# Tuning a nanobody against a Staphylococcus RpiR-family transcriptional regulator

The target is an RpiR-family transcriptional regulator from Staphylococcus, possibly a single domain of it.

Target sequence: MVLDHLINENFEQLTENDLHIMSIIHQHIDEMTSMKIHDLSLLTHTSISTIHRLVKKLGFEGYSDFKFLFKNGKS

Starting nanobody, numbered sequentially rather than by an antibody scheme: EVQLVESGGGLVQPGGSLRLSCAASGYNFLLLDMGWYRQAPGKGREFVAAISPKGRTDYADSVKGRFTISRDNSKNTVYLQMNSLRAEDTAVYYCAAGDVGGTEPQYWGQGTQVTVSS

In silico complex, binder last:
């Protein structure tokens, strides 16, 4: 739900590769509280730099800040 | 669960046109690659067209220049405009979602019949 809001609100500036990453996050939402950026990088087949730029594009200071959205109660 | 519902199939004469529609639900449409496949009697299912969330398109050589895929993200709907139809375009047309044009689509509609005959 919150993730859908981020996608919808930022769609114009998200690239195809950004949407690929968001799709994988969407599929693994219950695992995100424990997902290290390196693990997400491997899972999405994208660089850590790319993930960092995506989360900054979404308005977060960094990946740790972004992960806060997924609240421990969602795991 | 992704649900795909096709419409717009029918009988048409050679050289005619049809527009197929596919309404998608049960997933964020902005994350879905969408497309169309078709299956003629006695043949395997073949790729027709794909469109990405941002509008990048791909077509089978056999339909390029005659068919146009488009999407309306506000209506969660993908379209296939089929012009200059030929007898060999006769098939059941299937809407597909997820990994369309890649290895294998994850989700399929029930299909809509297109018949091109004199």
């Amino acid at each position: 739900m919150v993730l859908d809001h981020l996608i919808n609100e930022n769609f114009e500036q998200l690239t195809e590769n950004d949407l690929h990453i968001m799709s994988i996050i969407h599929q693994h939402i219950d695992e995100m509280t424990s997902m290290k950026i390196h693990d997400l990088s491997l899972l999405t087949h994208t660089s850590i730099s790319t993930i960092h730029r995506l989360v900054k594009k979404l308005g977060f200071e960094g990946y740790s800040d972004f992960k806060f959205l997924f609240k421990n109660g969602k795991s | 669960e992704v649900q795909l519902v096709e419409s717009g199939g029918g009988l048409v004469q050679p050289g005619g046109s049809l527009r197929l529609s596919c309404a998608a639900s049960g997933y964020n449409f902005l994350l879905l690659d969408m497309g169309w496949y078709r299956q003629a009697p006695g043949k395997g299912r073949e790729f027709v067209a794909a469109i990405s969330p941002k509008g990048r398109t791909d077509y089978a050589d056999s339909v390029k220049g005659r068919f146009t895929i488009s999407r309306d993200n506000s209506k969660n709907t993908v379209y296939l405009q089929m012009n200059s139809l030929r007898a060999e375009d006769t098939a059941v047309y299937y809407c597909a979602a997820g990994d369309v044009g890649g290895t294998e689509p994850q989700y399929w509609g029930q299909g809509t019949q297109v018949t091109v005959s004199s």

Every structure here, and every verdict on whether a swap strengthens or weakens binding, is computed rather than measured.

## 1. Leu30→Asn and Leu31→Arg

Both swaps are in the binder's CDR1. Leu30 rests against target Ile7, Asn8 and Phe11, and Leu31 against target Ile7, Met22, Ser23 and His26.

Predicted binding is greatly reduced, and the model finds no reliable pose. Two polar side chains probably suit this largely hydrophobic helical surface poorly, so the starting design stays.

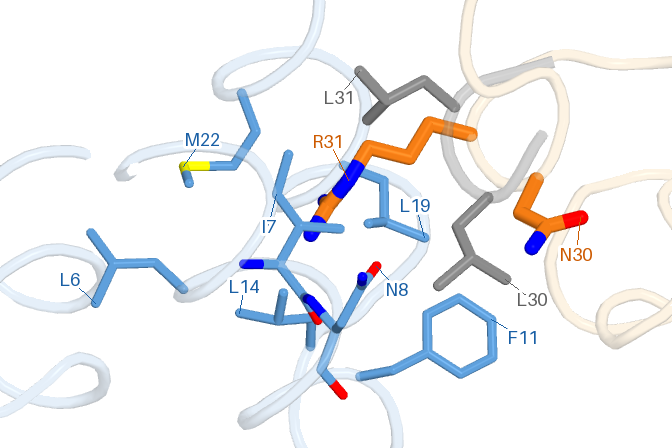
Leu30→Asn and Leu31→Arg laid onto the earlier pose near target Ile7, Phe11 and Met22, with old side chains gray, new ones orange and target residues blue. Throughout, dashed lines are the polar contacts of just the one model drawn; some don't hold up in repeat predictions, and the text doesn't count them.

## 2. Tyr27→Ile and Leu31→Val

Binder Tyr27, also in CDR1, lies against target His26, which Leu31 touches too.

The pair is expected to hurt badly, leaving no dependable docking geometry. Both replacements are hydrophobic, so greasiness alone seems insufficient. The cause could be the lost aromatic ring, valine's shorter reach, or both.

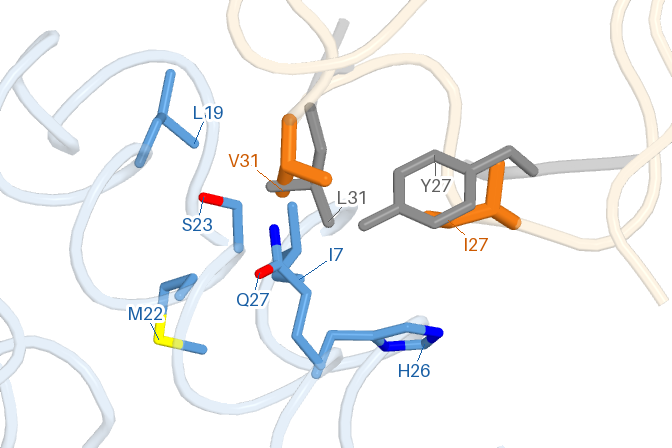
Tyr27→Ile and Leu31→Val beside target Ile7, Ser23 and His26.

## 3. Leu31→Arg

This time only binder Leu31 changes, in its spot among target Ile7, Met22, Ser23 and His26.

By the model, the design is far less likely to bind, and its placement is uncertain. This swap is therefore damaging even with Leu30 intact, probably because a long, charged side chain cannot settle where leucine fits.

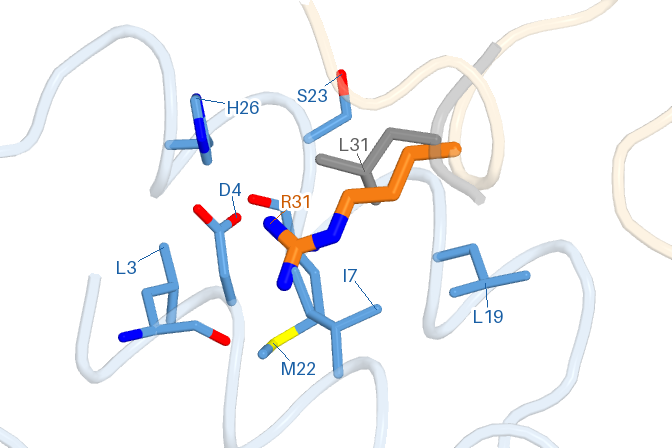
Leu31→Arg laid onto the earlier pose, among target Ile7, Met22, Ser23 and His26.

## 4. Val100→Ile

Val100, in the binder's CDR3, makes no consistent contact with the target. Isoleucine adds one carbon.

The swap is predicted to be beneficial, making this the best design so far. Ile100 reaches target Glu16 and Leu19, suggesting that the extra carbon bridges a small gap. Binder Asp99 also gains a hydrogen bond to target Gln27, and binder Asp33 no longer sits near the like charge of target Glu16.

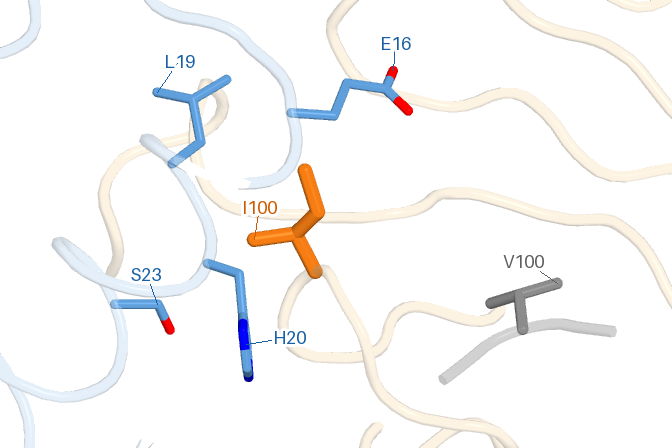
Val100→Ile near target Glu16, Leu19, His20 and Ser23, with the old binder laid onto the new pose.

## 5. Lys54→Leu

Binder Lys54, in CDR2, hydrogen-bonds to the backbone of target Phe11, Glu12 and Leu14. It also leans on target Phe11 and Glu16, with a backbone hydrogen bond to the latter.

Leucine is predicted to be strongly deleterious, and no credible complex emerges. The lysine's amino group probably caps exposed carbonyls at the end of a target helix, which a hydrocarbon cannot do.

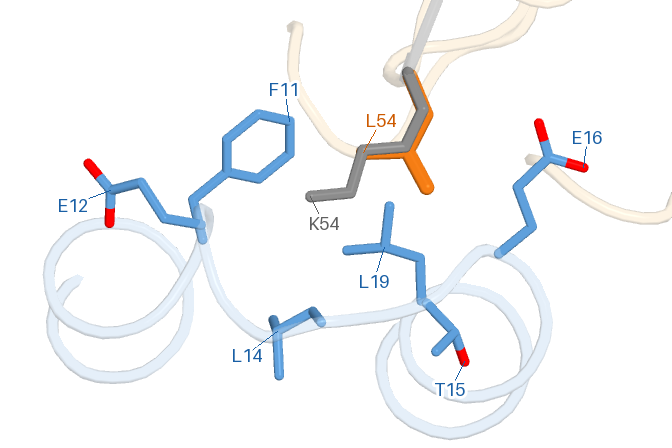
Lys54→Leu beside target Phe11, Glu12, Leu14 and Glu16.

## 6. Tyr27→His, Ser52→Val and Gly55→Lys

Binder Tyr27 contacts target His26. In CDR2, Ser52 hydrogen-bonds to target Glu16, while Gly55 only grazes it.

Predicted binding is reduced. His27 keeps the His26 contact, but Val52 merely brushes Glu16 and Lys55 finds no lasting partner. Binder Lys54 loses its hydrogen bonds to target Glu12 and Glu16, and Leu31 trades target Leu19 for Met22. Disturbed CDR2 hydrogen bonding is a plausible cause, though no swap is isolated.

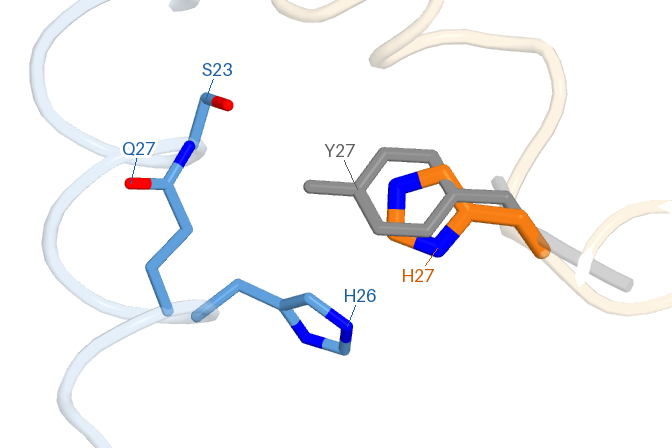
Tyr27→His near target Ser23, His26 and Gln27.

## 7. Ser52→Pro, Lys54→His and Arg56→Lys

All three binder residues engage target Glu16: Ser52 through a hydrogen bond, Arg56 through a salt bridge, and Lys54 while also holding the nearby target backbone.

The combination is expected to hurt severely, and the model cannot place the binder with any assurance. Histidine probably lacks lysine's reach, and proline may distort CDR2, but their effects cannot be separated.

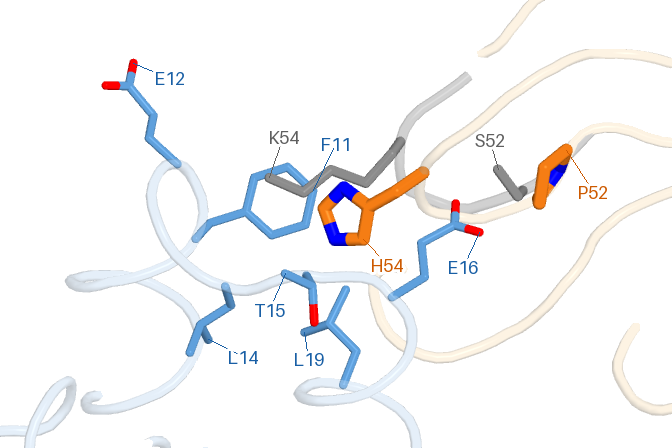
Ser52→Pro and Lys54→His laid onto the earlier pose near target Phe11, Glu12, Leu14 and Glu16.

## 8. Asp33→Asn, Asp99→Val and Gly102→Ser

Binder Asp99, in CDR3, hydrogen-bonds to target Gln27. Neither Asp33 in CDR1 nor Gly102 in CDR3 touches the target consistently.

This design is more likely to bind, by the model, and all three swaps join Ile100 in the best design so far. Val99 lightly contacts target Ser23 and Gln27, binder Pro53 picks up target Leu19, and Asn33 and Ser102 still lack regular partners. Shedding two negative charges may suit a site bearing several acidic residues, but the contacts do not show which swap matters.

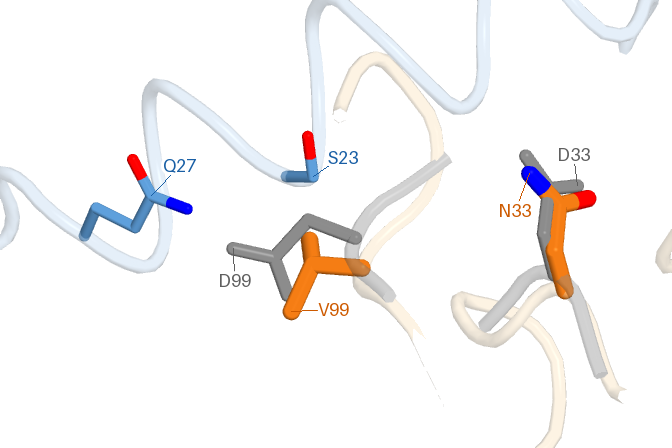
Asp99→Val and Asp33→Asn, with target Ser23 and Gln27.

## 9. Ser52→Arg and Gly98→Ala

Binder Ser52 hydrogen-bonds to target Glu16, whereas Gly98, in CDR3, has no stable target contact.

Predicted binding is improved, and both swaps carry forward. Arg52 only skims Glu16, and Ala98 gains no contact of its own. Binder Ile100 exchanges target Glu16 for His20 and Ser23, while Leu31 loses target Leu19 and Lys54 loses its backbone hydrogen bond to Glu16. Arginine may offer favorable charge near the glutamate, or alanine may steady CDR3.

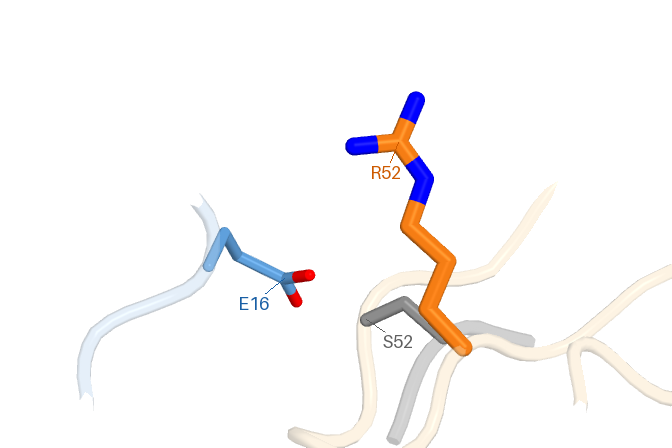
Ser52→Arg beside target Glu16.

## 10. Leu31→Phe, Arg52→Asn and Ile100→Lys

Binder Leu31 sits against target Ile7, Ser23 and His26, and Arg52 is at the edge of target Glu16. Ile100 covers target Leu19, His20 and Ser23, with backbone hydrogen bonds to Ser23 and Gln27.

Together the swaps are predicted to be highly deleterious, with no trustworthy pose. A bulky ring at 31 and a charge at 100 could each spoil close hydrophobic packing.

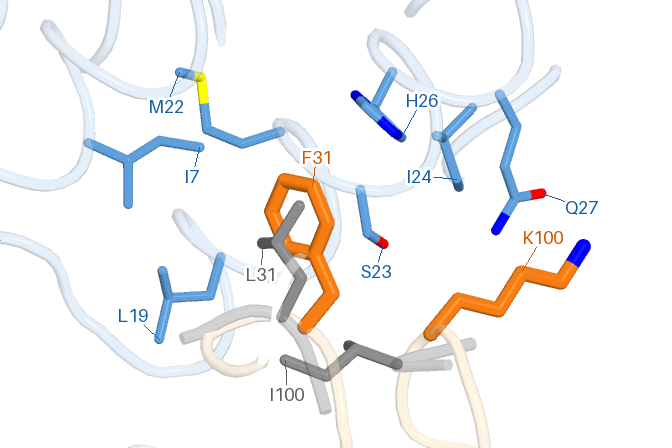
Leu31→Phe and Ile100→Lys among target Ile7, Leu19, Ser23, His26 and Gln27.

## 11. Arg52→Asp

This swap reverses the charge of binder Arg52, which makes only glancing contact with target Glu16.

It is expected to hurt. Asp52 puts a negative charge close to Glu16. Binder Lys54 loses its packing there and its hydrogen bond to the target Glu12 backbone, although binder Arg56 now rests on Glu16. Repulsion is the likely explanation, since charges interact even without tight contact.

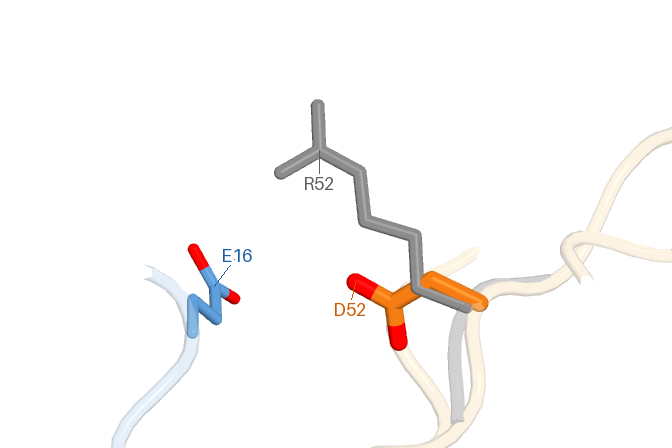
Arg52→Asp next to target Glu16.

## 12. Leu30→Phe and Leu31→Thr

Binder Leu30 covers target Ile7, Asn8 and Phe11, while Leu31 meets target Ile7, Ser23 and His26.

The model rates this design much less likely to bind and settles on no clear arrangement. Phenylalanine may crowd the first site, and the smaller, more polar threonine may underfill the second.

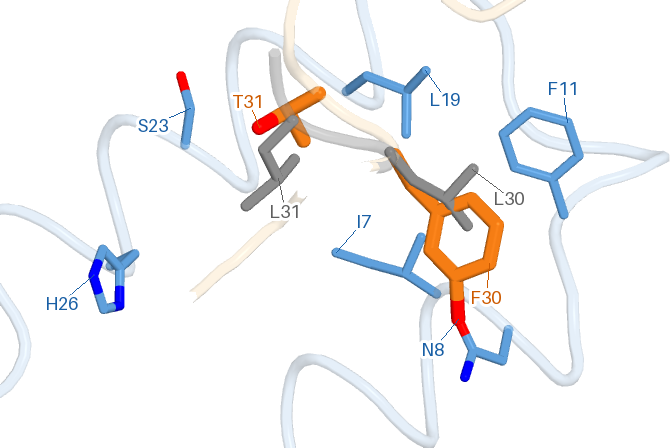
Leu30→Phe and Leu31→Thr near target Ile7, Asn8, Phe11 and His26.

## 13. Asn28→Ser

Asn28, in the binder's CDR1, hydrogen-bonds to target Asp4 and Asn8 and also lies against Asp4.

Predicted binding is sharply reduced. Ser28 retains only the hydrogen bond to Asp4, while binder Leu31 adds target Met22. Asparagine's amide apparently bridges neighboring turns of the target helix in a way that a short hydroxyl side chain cannot.

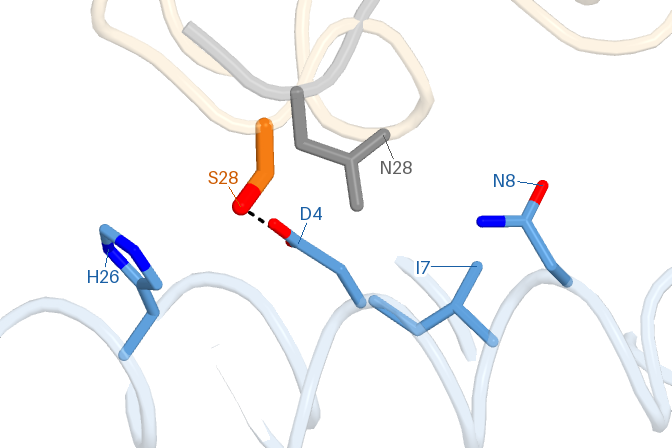
Asn28→Ser beside target Asp4, Ile7 and Asn8.

## 14. Leu31→Ile

Binder Leu31, nestled against target Ile7, Ser23 and His26, is replaced by its isomer.

The swap is predicted to be strongly deleterious. Ile31 touches the same residues, and the only contact lost is between binder Ile100 and target Ser23. That hardly explains so large an effect, though branching closer to the backbone may alter the fit.

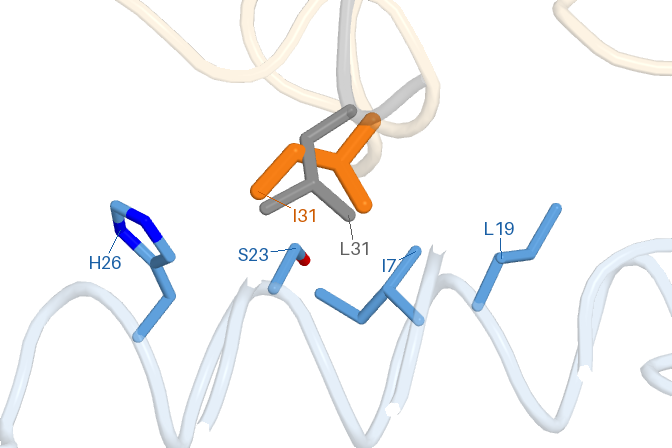
Leu31→Ile among target Ile7, Leu19, Ser23 and His26.

## 15. Leu31→Lys

Lysine takes the place of binder Leu31 against target Ile7, Ser23 and His26.

This is expected to hurt greatly, and no convincing bound structure results. As with arginine, the probable problem is a long, charged side chain in a spot suited to a compact nonpolar one.

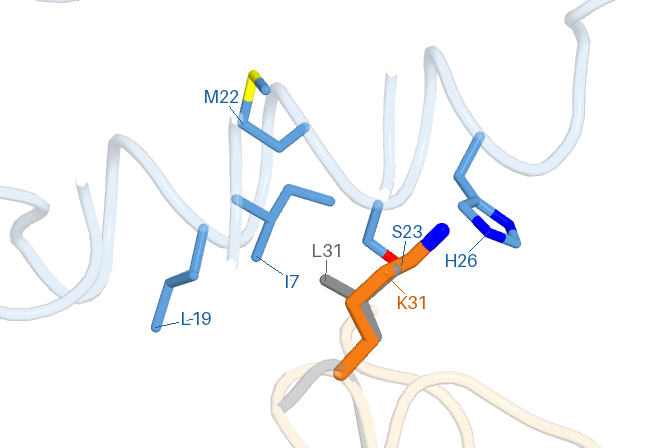
Leu31→Lys laid onto the earlier pose near target Ile7, Met22, Ser23 and His26.

## 16. Leu31→Met

Here binder Leu31, still contacting target Ile7, Ser23 and His26, gives way to a flexible, unbranched hydrophobic residue.

Binding becomes far less likely, by the model. Met31 keeps target Ile7 and Ser23 and reaches Leu19 and Met22, but leaves His26. Binder Tyr27, Lys54 and Ile100 lose their packing against target His26, Leu19 and Ser23, respectively. A different shape here seems to unsettle all three loops.

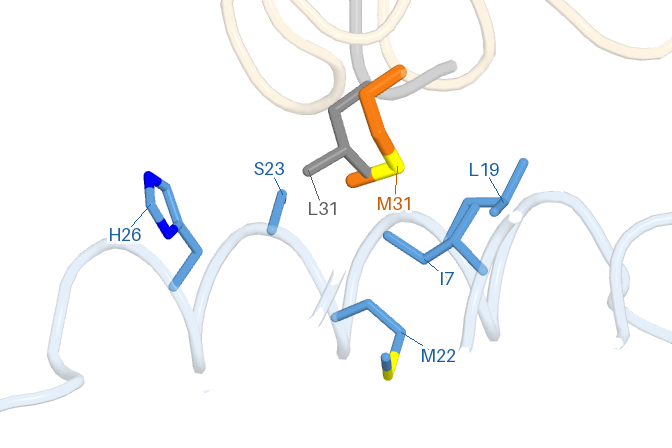
Leu31→Met among target Ile7, Leu19, Met22, Ser23 and His26.

## 17. Asn28→His

An imidazole ring replaces the amide of binder Asn28, which hydrogen-bonds to target Asp4 and Asn8.

Predicted binding is heavily reduced. His28 lies against target Asp4 and Ile7 but hydrogen-bonds only to Asn8. Serine keeps one partner and histidine the other, which suggests that this position needs both.

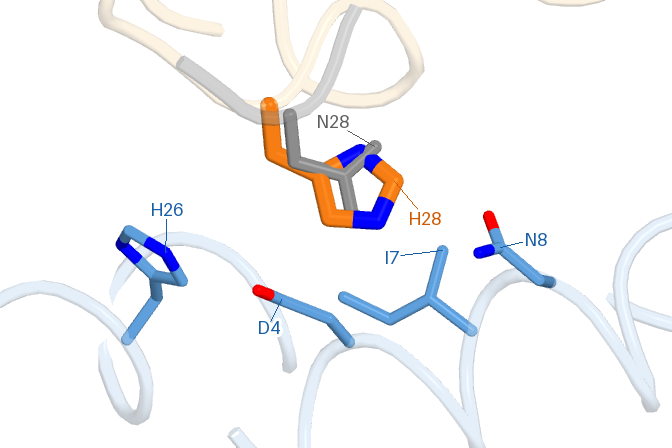
Asn28→His beside target Asp4, Ile7 and Asn8.

## The final design and what the target wants

Design 9 is the overall best, carrying Asp33→Asn, Ser52→Arg, Gly98→Ala, Asp99→Val, Val100→Ile and Gly102→Ser. Its predicted binding is much improved over the start, and its interface is modelled with confidence.

Final sequence: EVQLVESGGGLVQPGGSLRLSCAASGYNFLLLNMGWYRQAPGKGREFVAAIRPKGRTDYADSVKGRFTISRDNSKNTVYLQMNSLRAEDTAVYYCAAAVIGSTEPQYWGQGTQVTVSS

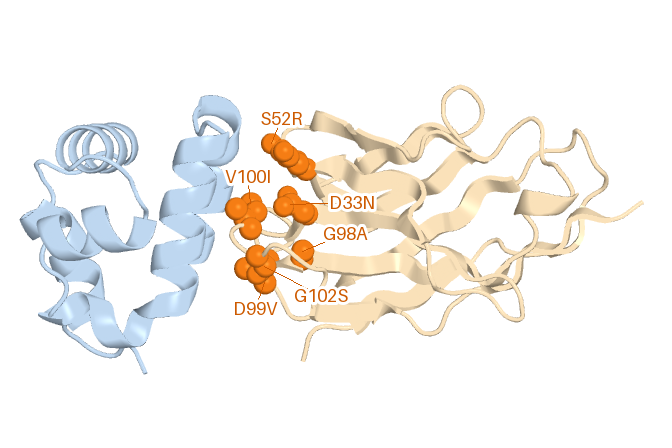
The whole final complex, with the target pale blue, the binder pale orange and side chains that differ from the start as orange spheres.

In CDR1, the predictions favor Asn28 bridging target Asp4 and Asn8, and Leu31 against target Ile7, Ser23 and His26. Binder Tyr27 on target His26 and Leu30 on target Ile7, Asn8 and Phe11 complete this patch, though neither is varied alone.

In CDR2, they favor Lys54 bonding to the target backbone, beside Pro53 on target Phe11 and Leu19, and arginine over aspartate at 52. In CDR3, they favor Ile100 over valine, with its side chain ending up on target Leu19, His20 and Ser23. Binder Asn33, Ala98, Val99 and Ser102 are supported only as parts of combinations.

By the model, the things to avoid are negative charge near target Glu16, a hydrocarbon in place of binder Lys54, losing either hydrogen bond at binder position 28, and charge or even modest changes of shape at position 31.